The target is a CSD domain-containing protein from Candidatus Aminicenantes bacterium.

Target sequence: MRGMVKFFNVKKGYGFIDREDKQGDIFFHVTDVLESRHLEQNDKVEFEMGEGKNGKKKAVRIRRVK

Starting nanobody, numbered sequentially along the chain: QVKLEESGGGSVQTGGSLRLTCAASGRTSSIFAMGWFRQAPGKEREFVSGIALDFDYVGYADSVKGRFTISRDNAKNTVDLQMNSLKPEDTAIYYCAASERLTIDFPEEDFSYWGQGTQVTVSS

The predicted pose of the binder on its target:
Amino acid sequence: MRGMVKFFNVKKGYGFIDREDKQGDIFFHVTDVLESRHLEQNDKVEFEMGEGKNGKKKAVRIRRVK
Amino acid sequence: QVKLEESGGGSVQTGGSLRLTCAASGRTSSIFAMGWFRQAPGKEREFVSGIALDFDYVGYADSVKGRFTISRDNAKNTVDLQMNSLKPEDTAIYYCAASERLTIDFPEEDFSYWGQGTQVTVSS
């Protein structure tokens, strides 16, 4: 799935992705970003849906795309 | 279904404080966000504050930043809005709302569940 980084808190190491399907924003943690890349707001990303807290989904295997 | 009940509204003088509480019941595990909206007489309903459940993310309308604080108590299934330094322009009906999706701008169209509202009146 593709999306765009909407918010990233560098200090706490988490953010949210605006999903291309417009079904709401999805949470991510920096440990789920491949290749240890720094993400920035408006970066285009590709990711998979993974299991998060309380049965809620998060983004995993996240990589920046052009 | 999710049921929302507001409490804590009332009348205060300018500079006063009120604490609003929203209690959520029913199928609350599906809720990603809760928030407060308000509608003054003759105006459109507007966003006041929102909270992303299970994350450390809150949002405020510019007009209330620094004066209002949203918080939650997971043990009580409640979300509170502490309103300090109240002004006459804060006079409105305040609605609690809940959404089964998270958009961190808290757009009103995401919110499917609404309380009946509680009146806040701030006199000069």

All structures and binding outcomes described here came from a structure prediction model, not from experiments.

## Candidate 1: Y57F

The substitution Y57F, in the binder's CDR2, was predicted to be neutral. Tyr57 had rested against Phe7 and Phe16, two aromatic residues on the target's strands, and phenylalanine kept both contacts. This suggested that the hydroxyl contributed little. Elsewhere, the binder's Arg101 lost a hydrogen bond to the backbone of target Lys22 and gained contact with target Gly24. The starting design remained the template.

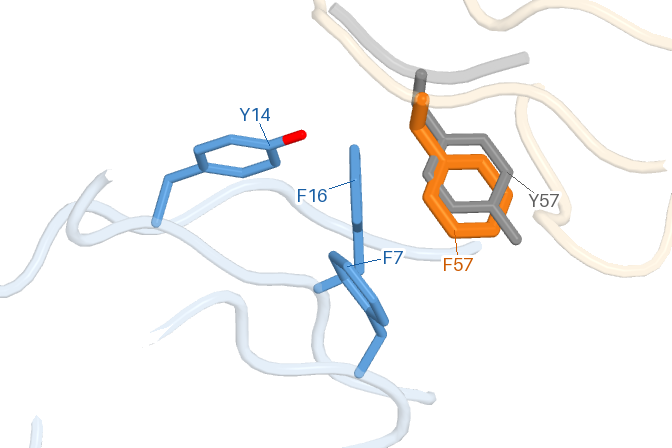
Y57F beside target Phe7, Tyr14 and Phe16, with the old side chain in gray, the new one in orange and target residues in blue. In every panel, a dashed line is a polar contact in that particular model; the description keeps to bonds found in a majority of the models.

## Candidate 2: D54Y

With D54Y, also in CDR2, the modelled interaction got weaker. The binder's Asp54 had made a hydrogen bond to target Asn54 and a salt bridge with target Lys56. With tyrosine there, the model could not place the binder reliably, so the new contacts were unknown. A neutral ring cannot form a salt bridge, which plausibly accounted for the decline. Asp54 stayed.

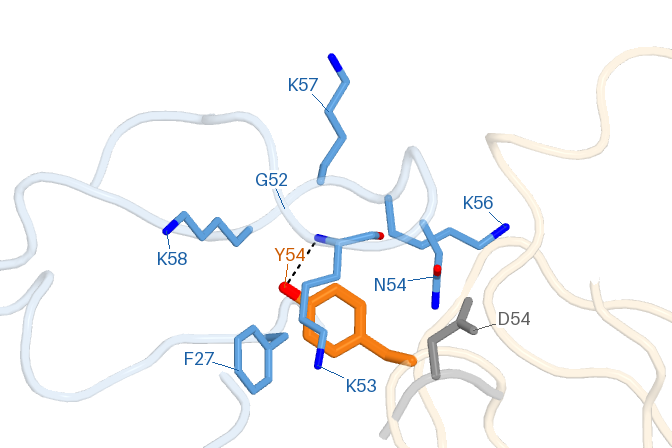
D54Y among target residues including Phe27, Asn54 and Lys56.

## Candidate 3: I104Y

Predicted affinity was lower after I104Y in CDR3. The binder's Ile104 had nestled against target Lys6, Phe7 and Phe16 while its backbone hydrogen-bonded to target Asp25. The tyrosine candidate had no dependable bound structure. One reading was that this site suited a compact, nonpolar side chain better than a long ring with a polar tip. The template was unchanged.

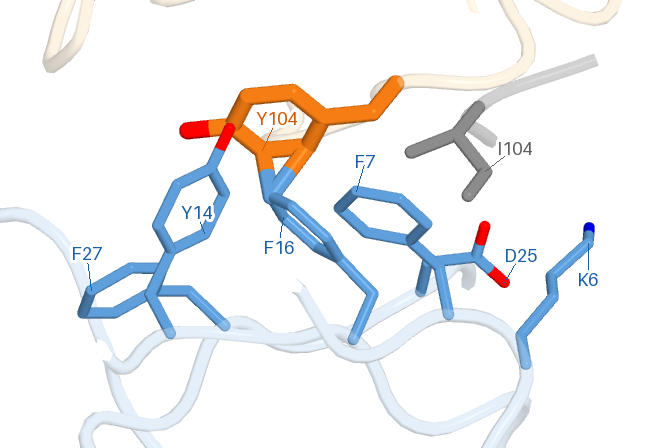
I104Y with nearby target residues including Lys6, Phe7, Phe16 and Asp25.

## Candidate 4: F55Y

The CDR2 substitution F55Y was predicted to be beneficial. The binder's Phe55 had lain against target Phe16 and Phe27, and Tyr55 did the same. Tyrosine preserves the flat ring that suits such aromatic partners and adds a hydroxyl, but no new hydrogen bond appeared, so the contacts did not explain the gain. This candidate became the template.

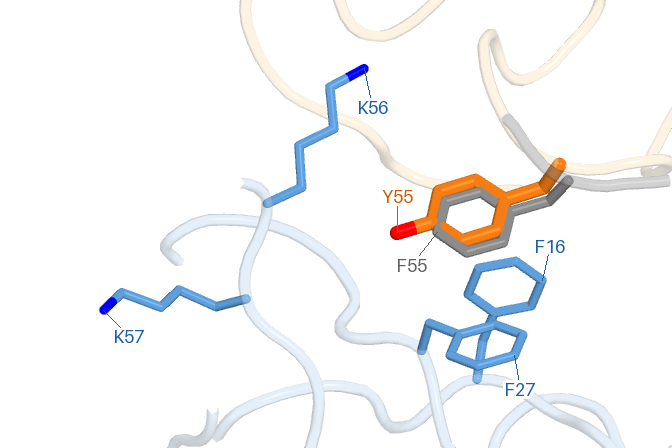
F55Y near target Phe16, Phe27, Lys56 and Lys57.

## Candidate 5: T103H

Adding T103H in CDR3 made the modelled interaction stronger. The binder's Thr103 had only grazed target Lys6, Gly24 and Asp25, whereas histidine settled against Gly24 and Asp25, both in a target loop. The larger, polar ring probably reached a surface that threonine was too short to cover. The gain came even though the binder's Asp105 now sat near the similarly charged target Asp25. His103 joined Tyr55 in the template.

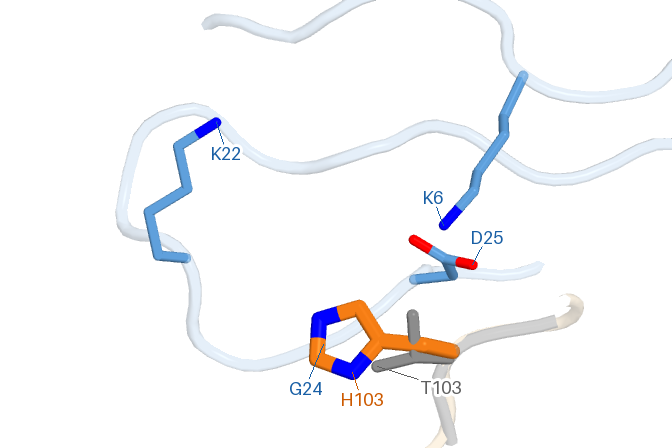
T103H beside target Lys6, Lys22, Gly24 and Asp25.

## Candidate 6: D54E

The candidate carrying D54E was expected to be a weaker binder than the template. Glutamate kept the hydrogen bond to target Asn54, but lost aspartate's close fit against that residue and its salt bridge with target Lys56. Negative charge alone was therefore not enough: the extra methylene group apparently put the carboxylate in a less useful place. The substitution was dropped.

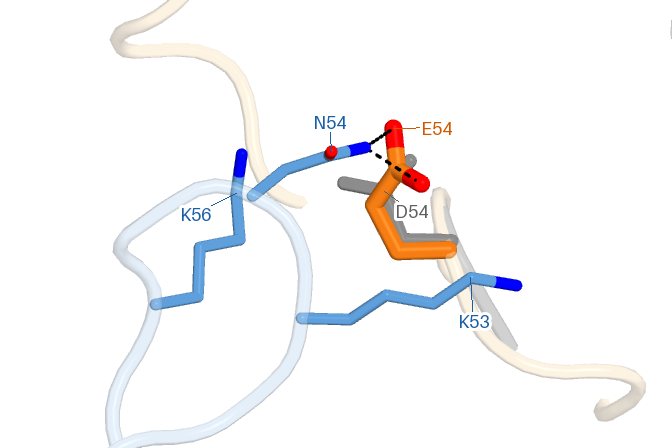
D54E with target Lys53, Asn54 and Lys56.

## Candidate 7: A52L

After A52L in CDR2, predicted affinity was higher. The binder's Ala52 had made no consistent contact with the target, while leucine reached target Phe16, already a partner of binder residues 55, 57, 102 and 104. Covering more of that hydrophobic ring was the likely benefit.

Neighbouring contacts shifted too. The binder's Leu102 gained contact with target Asp25 as His103 lost it, and the binder's Asp54 fitted less closely against target Asn54. Leu52 was carried forward with Tyr55 and His103.

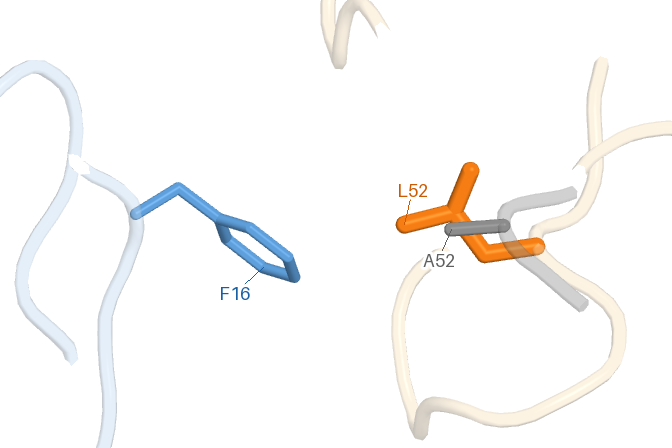
A52L next to target Phe16.

## Candidate 8: D54S

D54S left the binder much less likely to bind, by the model. In the template, Asp54 hydrogen-bonded to target Asn54 and both lay against and formed a salt bridge with target Lys56. Serine, short and uncharged, only brushed Lys56. Taken with the tyrosine and glutamate candidates, this implied that the position needed both aspartate's charge and its particular length. The template kept Asp54.

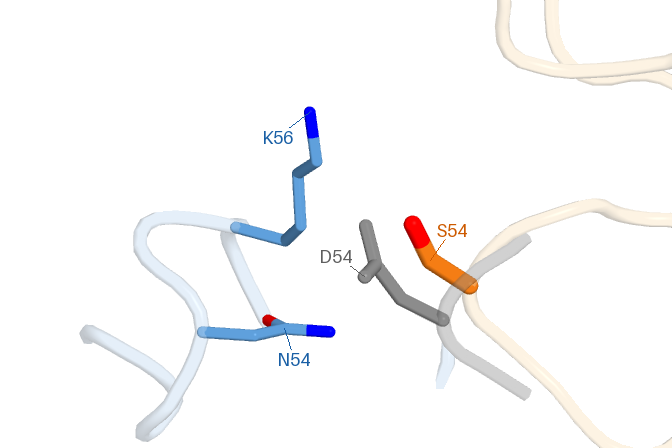
D54S with target Asn54 and Lys56.

## Candidate 9: L102I

In CDR3, L102I was predicted to be strongly deleterious. The binder's Leu102 had contacted target Phe16 and Asp25, with a hydrogen bond joining its backbone to that of Asp25. Isoleucine retained that bond and the Phe16 contact, but no longer lay against Asp25, and the binder's Tyr57 lost contact with Phe16. Isoleucine branches nearer the backbone than leucine, and this difference in shape may have disturbed the cluster around Phe16. Leucine was retained.

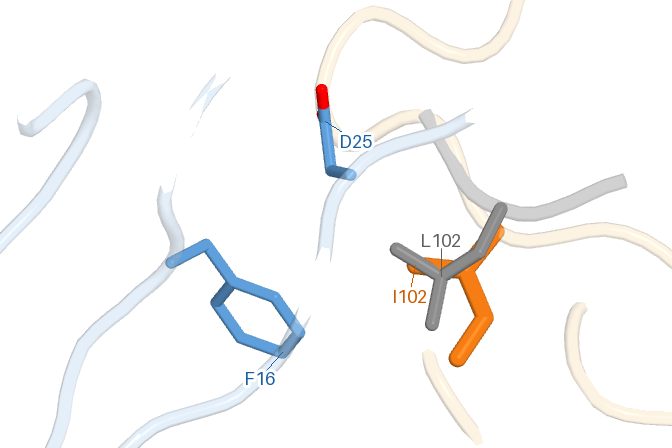
L102I alongside target Phe16 and Asp25.

## Candidate 10: I104E

Predicted affinity fell sharply with I104E. Isoleucine had fitted against target Lys6, Phe7 and Phe16, but the model found no trustworthy arrangement for the glutamate candidate. Although Lys6 offered a possible charge partner, a carboxylate would also have faced two phenylalanines and the acidic target Asp25. As with tyrosine, the result pointed to a preference for a compact hydrophobic residue. Ile104 stayed in the template.

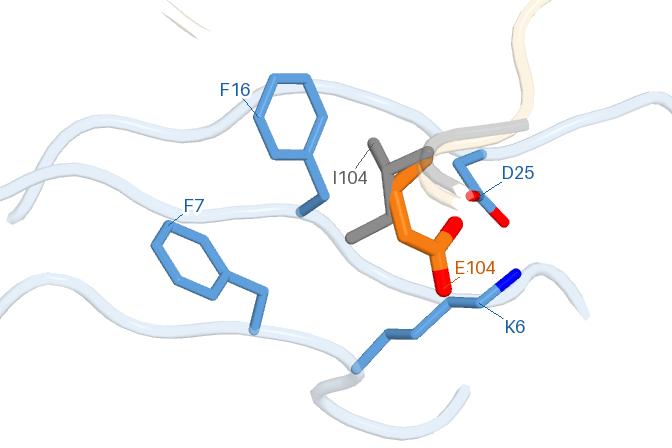
I104E, laid onto the earlier design's pose, with target Lys6, Phe7, Phe16 and Asp25.

## Candidate 11: Y57D

The modelled interaction got far weaker with Y57D. The binder's Tyr57 had covered target Phe7 and Phe16, and with aspartate in its place the position of the binder became uncertain. Since phenylalanine had been tolerated, the likely cause was trading a broad ring for a small charged group beside a hydrophobic surface. The candidate was set aside.

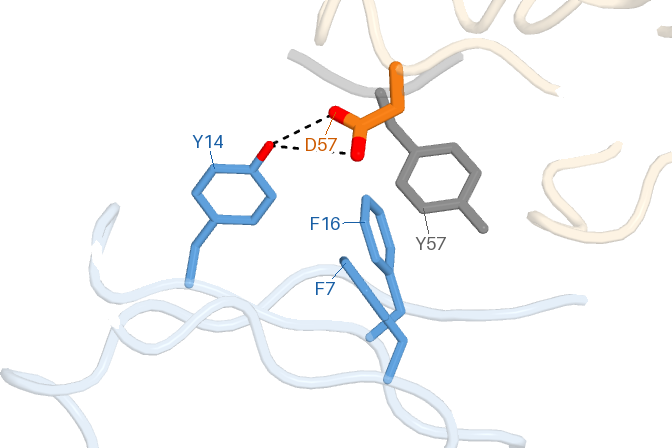
Y57D near target Phe7, Tyr14 and Phe16.

## Candidate 12: S29T

S29T, in CDR1, left predicted affinity essentially unchanged. Serine and threonine at binder position 29 each made only glancing contact with target Lys56. At the fringe of the interface, an added methyl group seemingly had little to engage or obstruct. The template kept Ser29.

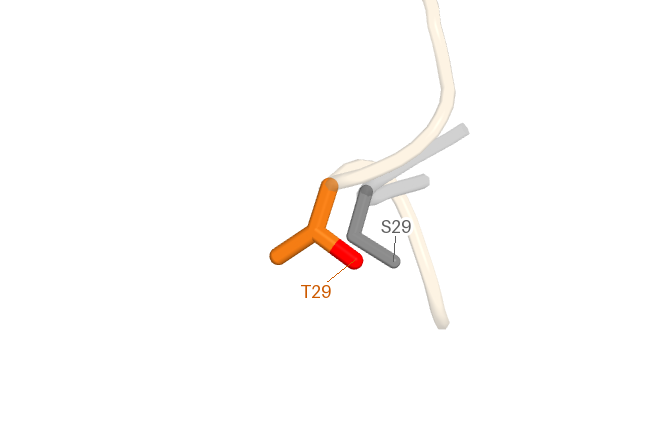
S29T, with no target residue close enough to be drawn.

## Candidate 13: L102F

With L102F, the nanobody was expected to be a much weaker binder. Leucine had fitted against target Phe16 and Asp25, whereas the phenylalanine candidate could not be positioned with confidence. A rigid, larger ring may have crowded the site. Both isoleucine and phenylalanine are hydrophobic, so their results suggested that leucine's shape mattered here. The template was unchanged.

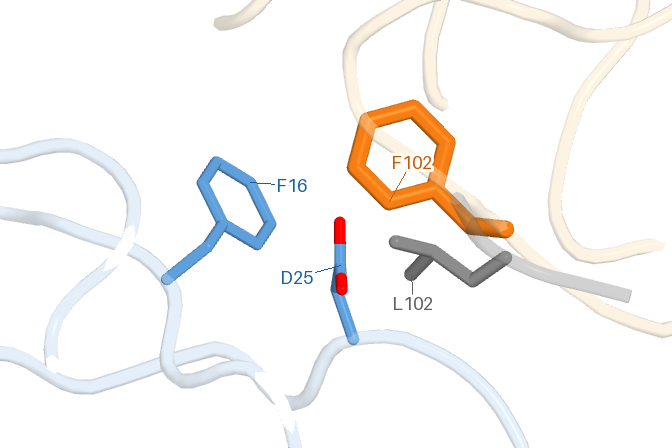
L102F beside target Phe16 and Asp25.

## Candidate 14: Y57L

By the model, Y57L made binding far less likely. Leucine still touched target Phe7 and Phe16, as tyrosine had, so the contacts alone did not account for the drop. Of the replacements at binder position 57, only phenylalanine matched tyrosine, which suggested that a flat aromatic face mattered beyond hydrophobicity. Tyr57 was kept.

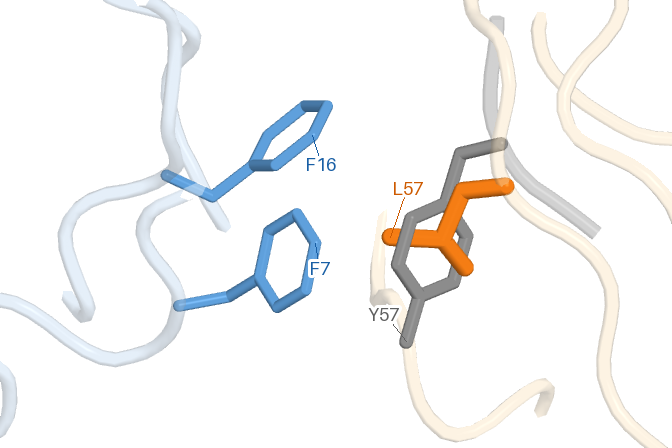
Y57L with target Phe7 and Phe16.

## Candidate 15: D105W

The CDR3 substitution D105W was predicted to be highly deleterious. The binder's Asp105 had formed a salt bridge with target Lys6, while lying close to the negative charge of target Asp25. Tryptophan removed that potential repulsion and leaned against Lys6, but gave up the salt bridge. The charge pair appeared to be worth more than either change, although the added bulk could also have hurt. Asp105 remained.

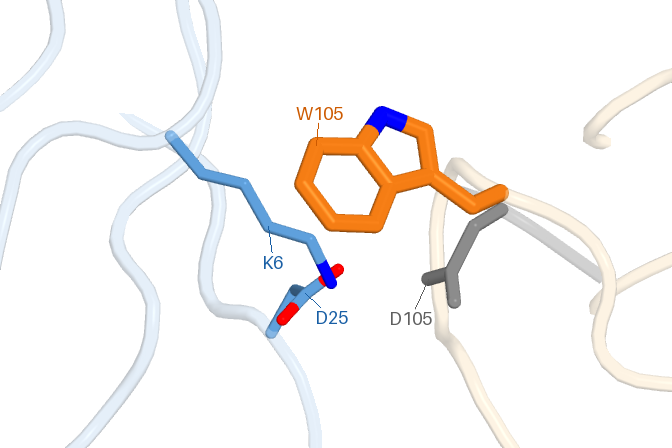
D105W near target Lys6 and Asp25.

## Candidate 16: R101Y

R101Y, in CDR3, lowered predicted affinity. In the template, Arg101 only skimmed the target loop of Lys22, Gln23 and Gly24, and tyrosine made no lasting contact at all. Such light contacts explained the decline poorly, though arginine's reach or positive charge may have helped near that loop. The substitution was not adopted.

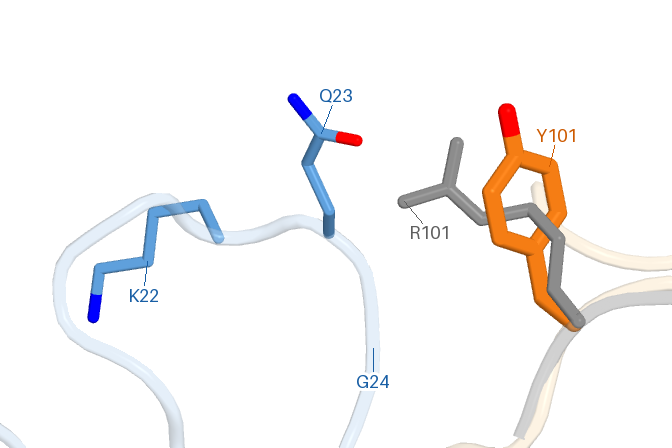
R101Y with target Lys22, Gln23 and Gly24.

## The final design and the target's preferences

The best design overall was candidate 7, carrying A52L, F55Y and T103H. It was expected to be a much stronger binder than the starting nanobody, and the model was moderately confident in its interface.

Final sequence: QVKLEESGGGSVQTGGSLRLTCAASGRTSSIFAMGWFRQAPGKEREFVSGILLDYDYVGYADSVKGRFTISRDNAKNTVDLQMNSLKPEDTAIYYCAASERLHIDFPEEDFSYWGQGTQVTVSS

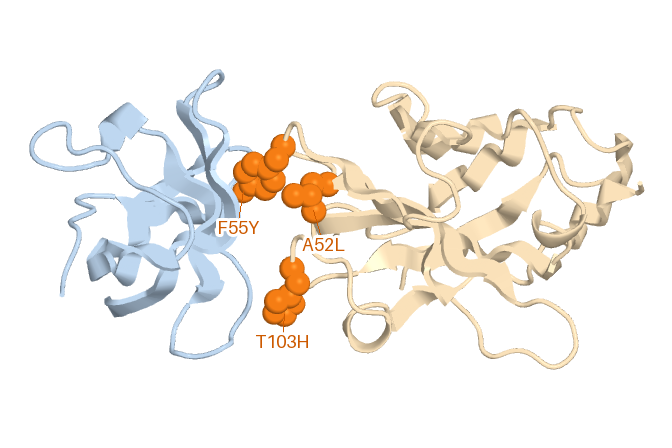
The whole final complex, with the target in pale blue, the binder in pale orange and side chains that differ from the start as orange spheres.

The predictions favored close coverage of the target's aromatic patch, centred on Phe16 and flanked by Phe7 and Phe27. On the binder, that meant leucine at 52 and 102, isoleucine at 104, tyrosine at 55, and tyrosine or phenylalanine at 57. Histidine at 103 extended the contact to target Gly24.

Around that patch, they favored aspartates paired with target lysines: binder Asp54 with Lys56, and binder Asp105 with Lys6. Binder Asp56 also paired with target Lys12, and binder Ile31 and Phe32 contacted target Lys56, but none of those three binder residues was varied. Backbone hydrogen bonds from binder residues 102 and 104 held target Asp25.

The model disfavored acidic residues at the hydrophobic positions 57 and 104, larger rings at 102 and 104, and replacement of Asp54, Asp105 or Arg101. Even the conservative changes D54E and L102I lowered predicted affinity, so the predictions favored matching side-chain length and branching as closely as charge and hydrophobicity.